# Reading the interface between a minibinder and a head decoration protein

The starting design is a helical minibinder of 71 residues that lays its first two helices against its target, a head decoration protein.

Target sequence: MPVIATDHQRLSNWLKYEYDPASGVTREVKPKTWLDPAVKETGSVLDADGKLVTKATAANAAYILIDCEHRAAADQFTQVLLLASGFAKIADEGVIFADDVEAADKTAAFEELAKKNIFAVHQV

Starting binder sequence: DELEQLEDTLDIQAERFPPFSPKQRRQLRRVLQHLQRRLRRLERQGHHSPHVRRQIRQIRRIIRRIRRMLQ

Co-folded model of the target and the binder:
Amino acid sequence: MPVIATDHQRLSNWLKYEYDPASGVTREVKPKTWLDPAVKETGSVLDADGKLVTKATAANAAYILIDCEHRAAADQFTQVLLLASGFAKIADEGVIFADDVEAADKTAAFEELAKKNIFAVHQV
Amino acid sequence: DELEQLEDTLDIQAERFPPFSPKQRRQLRRVLQHLQRRLRRLERQGHHSPHVRRQIRQIRRIIRRIRRMLQ
Repeated sequence: MPVIATDHQRLSNWLKYEYDPASGVTREVKPKTWLDPAVKETGSVLDADGKLVTKATAANAAYILIDCEHRAAADQFTQVLLLASGFAKIADEGVIFADDVEAADKTAAFEELAKKNIFAVHQV
Repeated sequence: DELEQLEDTLDIQAERFPPFSPKQRRQLRRVLQHLQRRLRRLERQGHHSPHVRRQIRQIRRIIRRIRRMLQ
């Protein structure tokens, strides 16, 4: 019997509330070439240049990746979809940072995201 | 429900950030306009179930809250 895929990072692991996602008021679309090609996981916290937030860039947190293969047209998945503004709640332990990020760096990143009404909450 | 979560996030913004930045004020205005359109659609229905009446009351409350925050 083949192994069923193990648990993977899912949207619901980190995005706990989003006002009216169908309207797009909270989201932005960018070309896939903007995103660092090493970044693939939903919930990755990004700076304005599409790079995973590191210790050095924590105060520049700007987006969270929703989908790195967003549909641009029929059979064309050449865009990325980002959580760009509120009103939204995100799980503080559900989002992804670079390996060098420590608790104080996460706090700084979450403070930057809160200025855009993206609010980190502790949910188990 | 979705509108209760919106109220919670408005509470967070109001606690942490006055005075609001221009970006935050634009975002409040966008949500206000969206809620006003939503309210008009609900009010135009010829018959309101108890659920729809609750939504109308909640949306009106949120609209008043956002207007106060923008003052």

The binder's Leu6, Thr9, Leu10, Gln13, Gln27, Leu28 and Val31 gather around the target's Phe87. Nearby, the binder also meets the target's aromatic Tyr17, Tyr19 and Phe119, and binder Asp8 forms a salt bridge with target Lys89. All structures and binding outcomes here are computational estimates, and none has been measured.

Each step is compared with the reference, the best design so far, which at first is the starting design.

## 1. Lys23Arg

What does Lys23Arg do in the binder's second helix?

Predicted binding is about the same, so the reference stays. Lysine sits close to the target's Lys116, which is also positive. Arginine adds contact with that residue but keeps the like charges together. Elsewhere, binder Gln27 loses touch with target Phe87, and binder Arg30 loses its hydrogen bond to the backbone of target Val25.

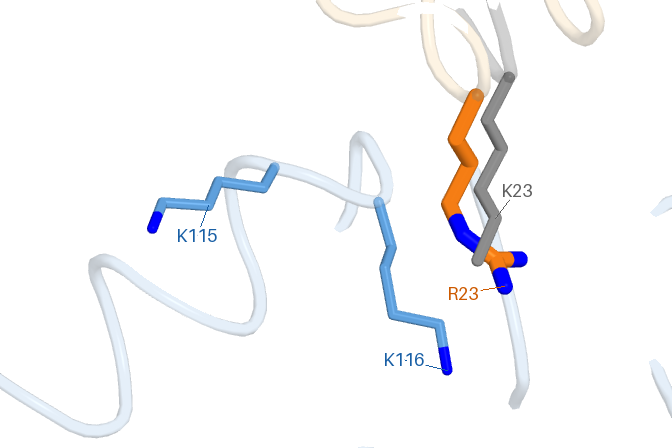
Lys23Arg is shown with the old side chain in gray, the new one in orange, and target Lys115 and Lys116 in blue. Only one of the repeated predictions is pictured each time, with dashes for its possible hydrogen bonds; only those that persist from model to model count as bonds in the text.

## 2. Pro22Gly

How does the design respond to Pro22Gly, one position earlier?

The calculation shows no real change, and proline stays. Glycine allows a much more flexible backbone, but neither residue makes lasting contact with the target.

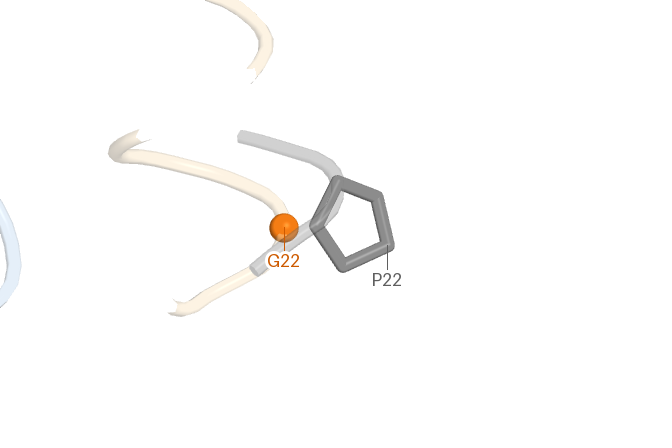
Pro22Gly is shown with no target residue near enough to draw.

## 3. Gln5Trp

What follows when Gln5Trp puts a large aromatic group on the first helix?

Predicted binding is weaker, and the mutation is dropped. Glutamine rests against target Tyr17 and hydrogen-bonds to target Lys89. The variant cannot be placed reliably, so the cause is an inference: tryptophan lacks glutamine's hydrogen-bond acceptor and may be too bulky here.

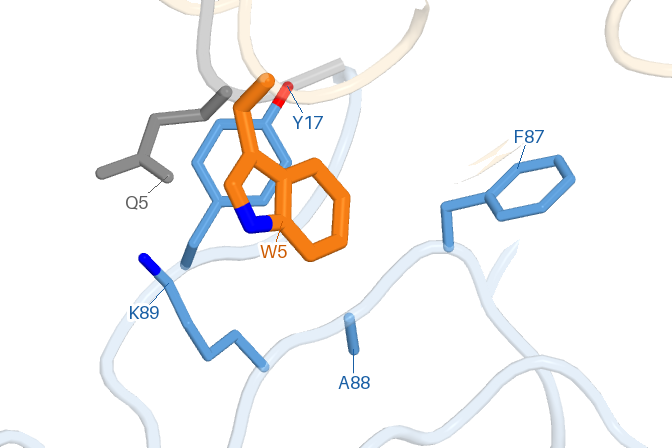
Gln5Trp appears beside target Tyr17, Phe87, Ala88 and Lys89.

## 4. Gln13Ile

How does Gln13Ile fare, farther along the first helix?

It is disfavored by the calculation, so glutamine remains. Gln13 reaches the target's Phe87 and Asn117. No dependable bound structure emerges with isoleucine, whose shorter side chain, branched next to the backbone, may fit this space poorly.

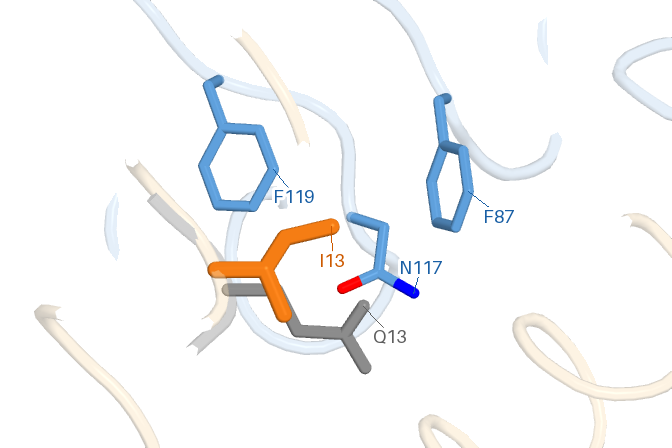
Gln13Ile is drawn with target Phe87, Asn117 and Phe119.

## 5. Thr9Tyr

What is the effect of Thr9Tyr in the middle of the first helix?

The variant is predicted to bind more weakly and is set aside. Threonine nestles among the target's Tyr17, Phe87, Lys89 and Phe119. A tyrosine ring plausibly overcrowds that space, although the modelled complex is too uncertain to confirm it.

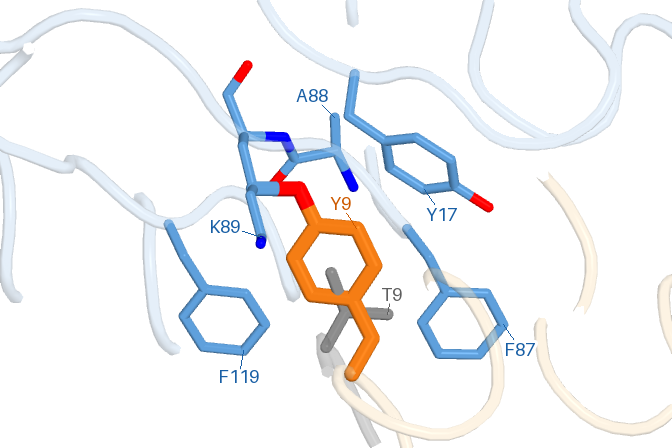
Thr9Tyr is shown among target Tyr17, Phe87, Ala88, Lys89 and Phe119.

## 6. Asp8Glu, Thr9Leu and Leu35Glu

What happens when Asp8Glu and Thr9Leu in the first helix accompany Leu35Glu in the second?

Predicted binding is stronger, and all three mutations enter the reference. Glu8 keeps the salt bridge to target Lys89. Leu9 retains threonine's partners and also reaches target Ala88. Where Leu35 only grazes target Tyr19, Glu35 lies against it and forms a hydrogen bond.

Meanwhile, binder Glu2 shifts its packing from target Tyr19 to Tyr17, and backbone hydrogen bonds are lost between binder Leu6 and target Tyr17 and between binder Gln27 and target Gly86. Fuller nonpolar packing and the new hydrogen bond may both help, but this step cannot separate them.

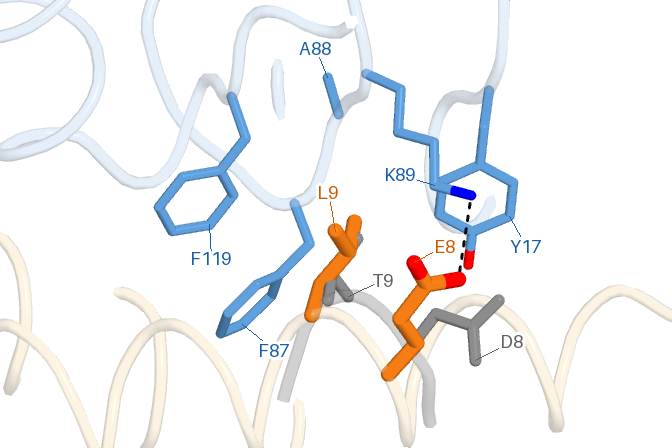
Thr9Leu and Asp8Glu appear with target Tyr17, Phe87, Ala88, Lys89 and Phe119.

## 7. Glu2Pro

What does Glu2Pro do at the start of the first helix?

The calculation favors it, and it is carried forward. Proline keeps the backbone hydrogen bond to target Tyr17 but gives up glutamate's packing against that residue, so the contacts do not explain the gain. Proline often suits the first turn of a helix and might steady this end.

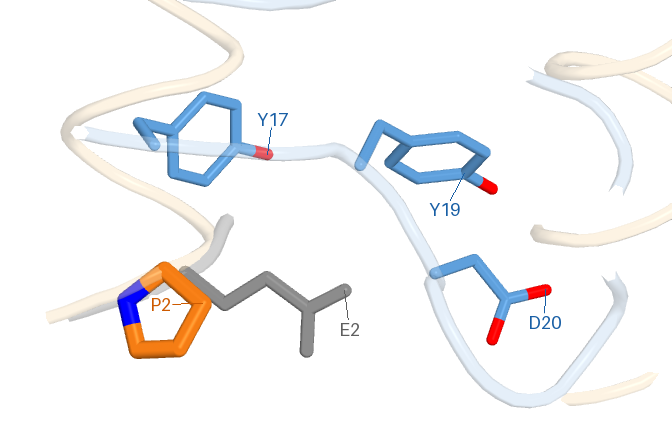
Glu2Pro is shown near target Tyr17, Tyr19 and Asp20.

## 8. Lys23Arg

How does Lys23Arg fare in the updated reference?

Predicted binding again hardly moves, and lysine stays. Arginine touches target Lys116, this time without the close approach of like charges seen with lysine, yet no clear benefit follows.

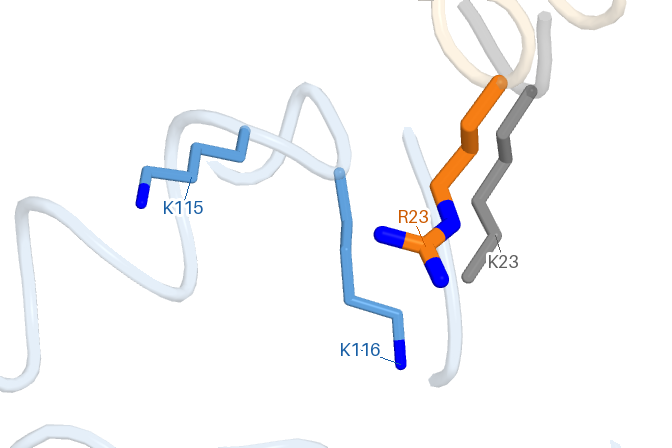
Lys23Arg is drawn beside target Lys115 and Lys116.

## 9. Leu6Trp

What comes of enlarging a nonpolar side chain in the first helix with Leu6Trp?

Predicted binding is far weaker, so leucine is kept. Leu6 lies against the rings of target Tyr19 and Phe87. The variant has no trustworthy placement, which suggests that tryptophan's double ring may not fit where leucine does.

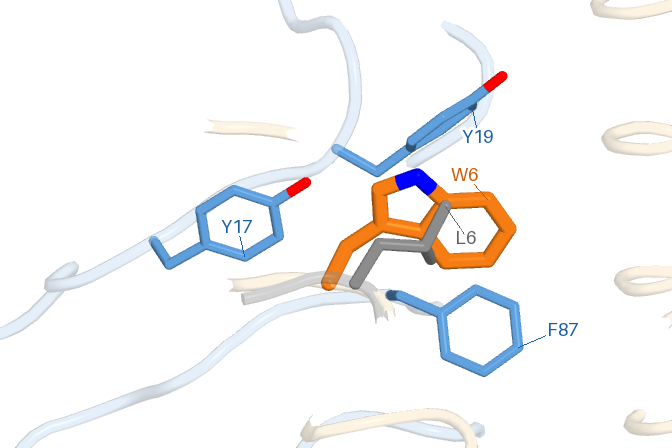
Leu6Trp appears with target Tyr17, Tyr19 and Phe87.

## 10. Gln27Tyr, Arg30Phe and Glu35Tyr

What happens when Gln27Tyr, Arg30Phe and Glu35Tyr line the second helix with aromatic rings?

The combination is strongly disfavored by the calculation and is discarded. In the reference, Gln27 touches target Ser85 and hydrogen-bonds to target Asn117 and the Lys116 backbone. Binder Arg30 leans on target Val25, and binder Glu35 hydrogen-bonds to target Tyr19. The variant's arrangement is uncertain. Added bulk or lost hydrogen bonds could be responsible, and no single mutation can be blamed.

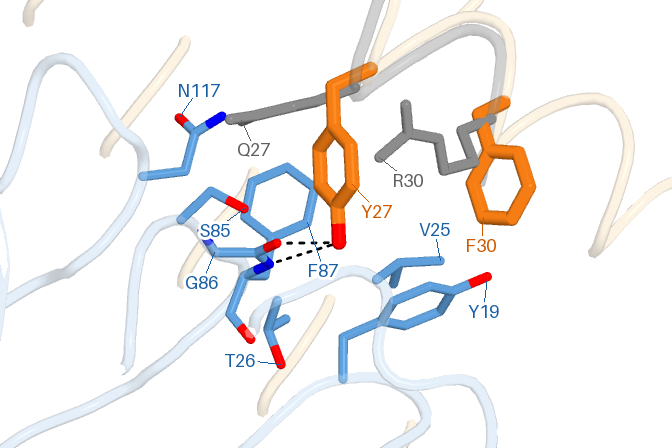
Gln27Tyr and Arg30Phe are shown with target residues including Val25, Ser85, Phe87 and Asn117.

## 11. Pro2Leu, Leu10Arg and Glu35Asp

How do Pro2Leu, Leu10Arg and Glu35Asp act together across the two helices?

This variant is predicted to bind much more weakly, leaving the reference unchanged. Beforehand, Pro2 and Glu35 hydrogen-bond to target Tyr17 and Tyr19 respectively, and Leu10 touches target Phe87. The new contacts cannot be modelled with confidence. A charge beside the nonpolar patch at Phe87 is one possible cause, as are aspartate's shorter reach and the loss of proline.

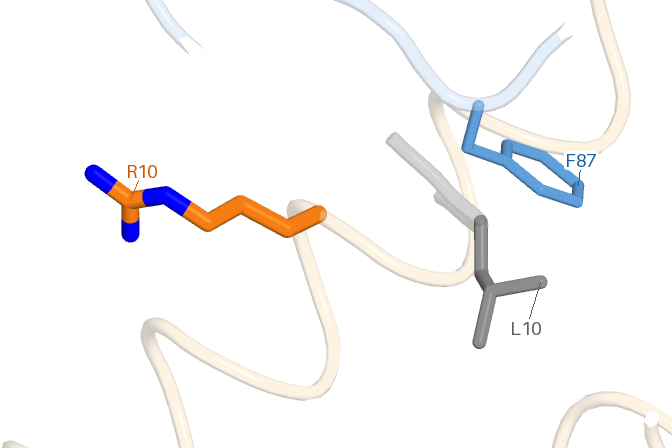
Leu10Arg is shown by target Phe87, with the variant overlaid on the reference's pose.

## 12. Gln13Met

What does Gln13Met change in the first helix?

Predicted binding stays level, and Gln13 is retained. Methionine meets the same target residues, Phe87 and Asn117. Taken with the isoleucine result, this suggests that a long, flexible side chain matters more here than polarity.

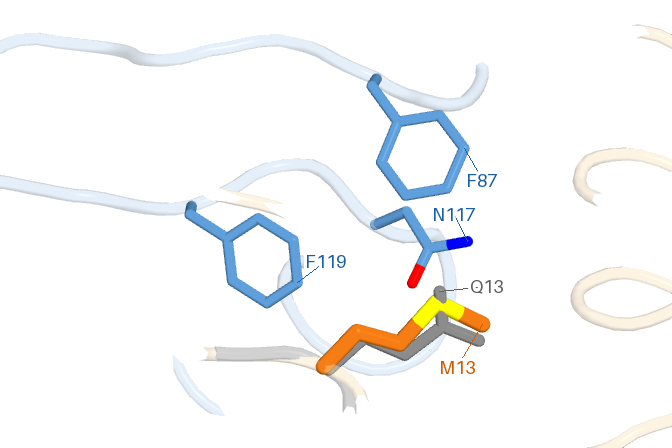
Gln13Met is drawn with target Phe87, Asn117 and Phe119.

## 13. His34Ile

How does His34Ile affect the second helix's side of the interface?

The design is predicted to bind more tightly and becomes the reference. Histidine contacts target Tyr19 and Asp20, with a hydrogen bond to the latter. Isoleucine keeps Tyr19 and exchanges Asp20 for target Val25. Nonpolar packing here seems to be worth more than that hydrogen bond.

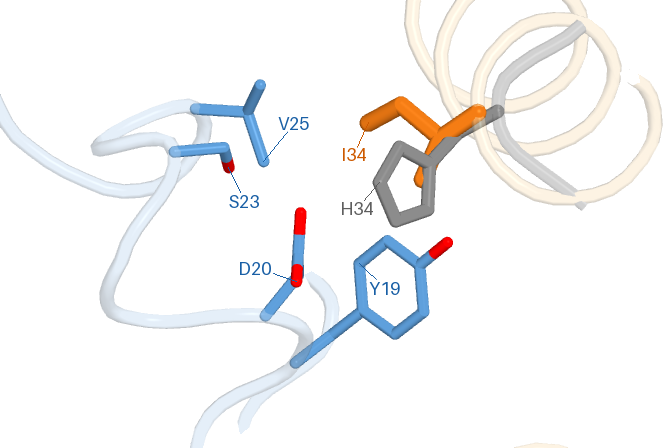
His34Ile appears beside target Tyr19, Asp20, Ser23 and Val25.

## 14. Leu9Ile

What results from Leu9Ile, an exchange of isomers in the first helix?

Predicted binding is much weaker, so Leu9 stays. Isoleucine still meets target Tyr17, Phe87, Lys89 and Phe119 but misses Ala88. Binder Pro2 also loses its hydrogen bond to Tyr17, and binder Gln24 parts from target Lys115. Like the original threonine, isoleucine branches next to the backbone, whereas leucine branches farther out and probably fills this pocket more deeply.

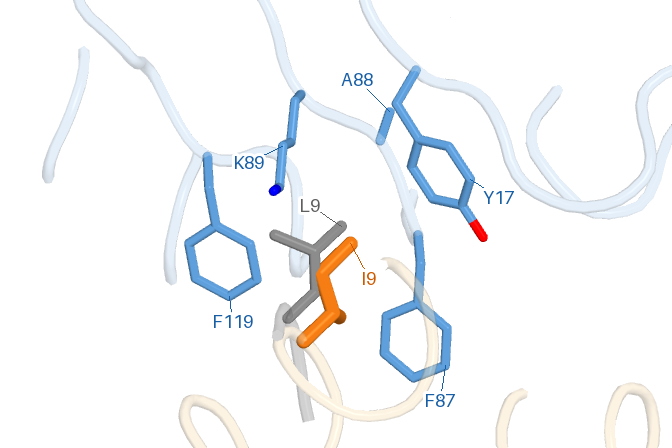
Leu9Ile is shown among target Tyr17, Phe87, Ala88, Lys89 and Phe119.

## 15. Gln27Leu

What happens when Gln27Leu replaces an amide in the second helix with a hydrocarbon?

The mutation is favored by the calculation and joins the reference. Glutamine hydrogen-bonds to target Asn117 and the backbone of target Lys116. Leucine instead settles against target Gly86, Phe87 and Asn117, while binder Gln24 loses its packing with target Lys115. Covering more of Phe87 plausibly outweighs these losses, since polar groups must shed water to bond across an interface.

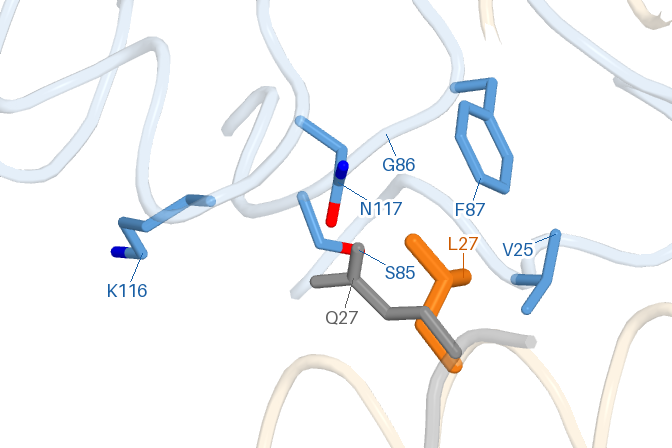
Gln27Leu is drawn with target residues including Gly86, Phe87, Lys116 and Asn117.

## 16. Ile56Lys

What does Ile56Lys do in the third helix?

The calculation has no clear preference, and isoleucine remains. Neither side chain engages the target in a sustained way, which probably explains why the added charge matters little.

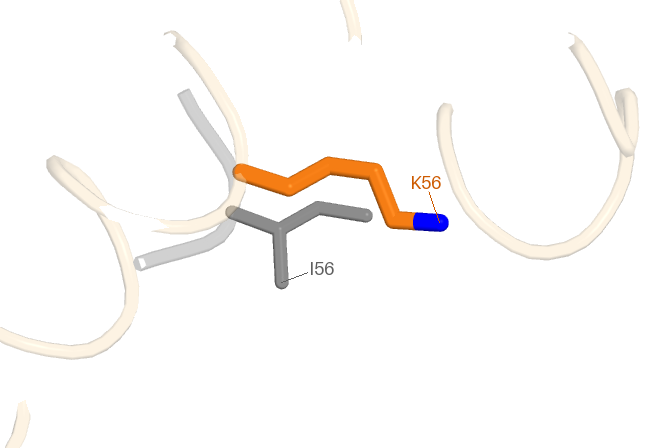
Ile56Lys is shown with no target residue in drawing range.

## 17. Leu6Gln

How does the first helix respond to Leu6Gln?

The variant is predicted to bind far more weakly and is not kept. Leucine covers target Tyr19 and Phe87, whereas glutamine yields no convincing bound arrangement. Burying a polar amide there is likely costly. Together with Leu6Trp, this points to a need for both moderate size and nonpolar character.

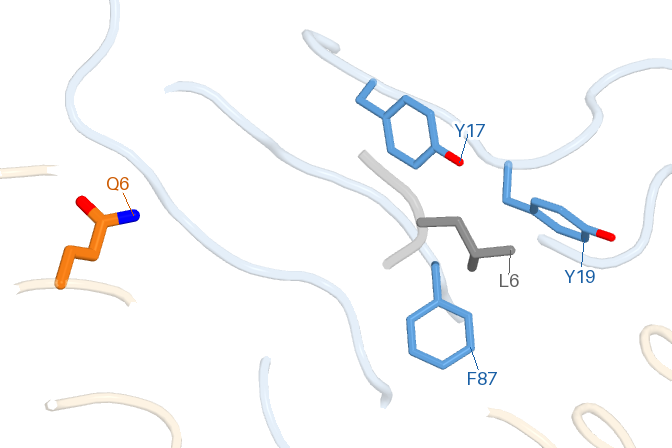
Leu6Gln appears with target Tyr17, Tyr19 and Phe87, with the variant superimposed on the reference's pose.

## 18. Ile12Val

What is the effect of shortening a first-helix side chain with Ile12Val?

Predicted binding is essentially unchanged, and the reference stands. Both residues touch target Phe119, so isoleucine's extra carbon appears to add little.

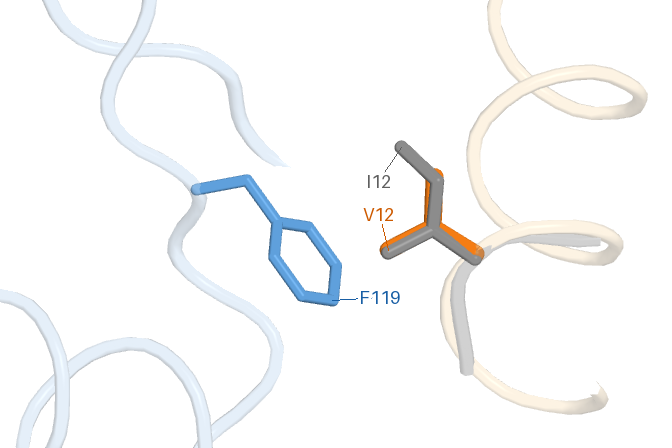
Ile12Val is shown next to target Phe119.

## The final design and what the target wants

The best design overall is the reference from step 15, which carries Glu2Pro, Asp8Glu, Thr9Leu, Gln27Leu, His34Ile and Leu35Glu. Its predicted binding is far stronger than that of the starting design, and its interface is modelled with confidence.

Final binder sequence: DPLEQLEELLDIQAERFPPFSPKQRRLLRRVLQIEQRRLRRLERQGHHSPHVRRQIRQIRRIIRRIRRMLQ

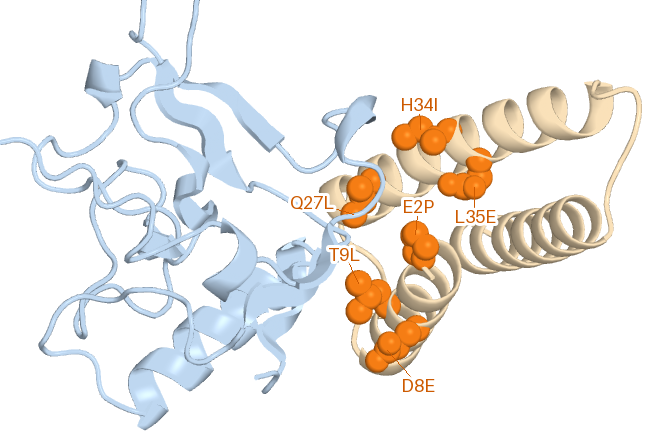
The whole final complex shows the target in pale blue and the binder in pale orange, with side chains that differ from the start as orange spheres.

The predictions favor medium-sized aliphatic side chains over the target's aromatic patch. Binder Leu6, Leu9, Leu10, Leu27, Leu28 and Val31 surround target Phe87, with Leu9 also reaching Ala88. Binder Ile34 meets target Tyr19, while binder Ile12 and Phe17 cover target Phe119.

Around this core, the favored design keeps polar partners: binder Gln5 and Glu8 for target Lys89, binder Glu35 for target Tyr19, and binder Arg38 for target Asp20. Proline is preferred to glutamate at binder position 2, and position 13 accepts long, flexible glutamine or methionine. The mutations tried at positions 12, 22, 23 and 56 make little computed difference.

The predictions argue against large aromatic rings at binder positions 5, 6 and 9, or at 27, 30 and 35 together. They also disfavor a polar amide at position 6 and isoleucine at 9 or 13. Nonpolar character appears to help against this target only when the side chain's shape suits its site.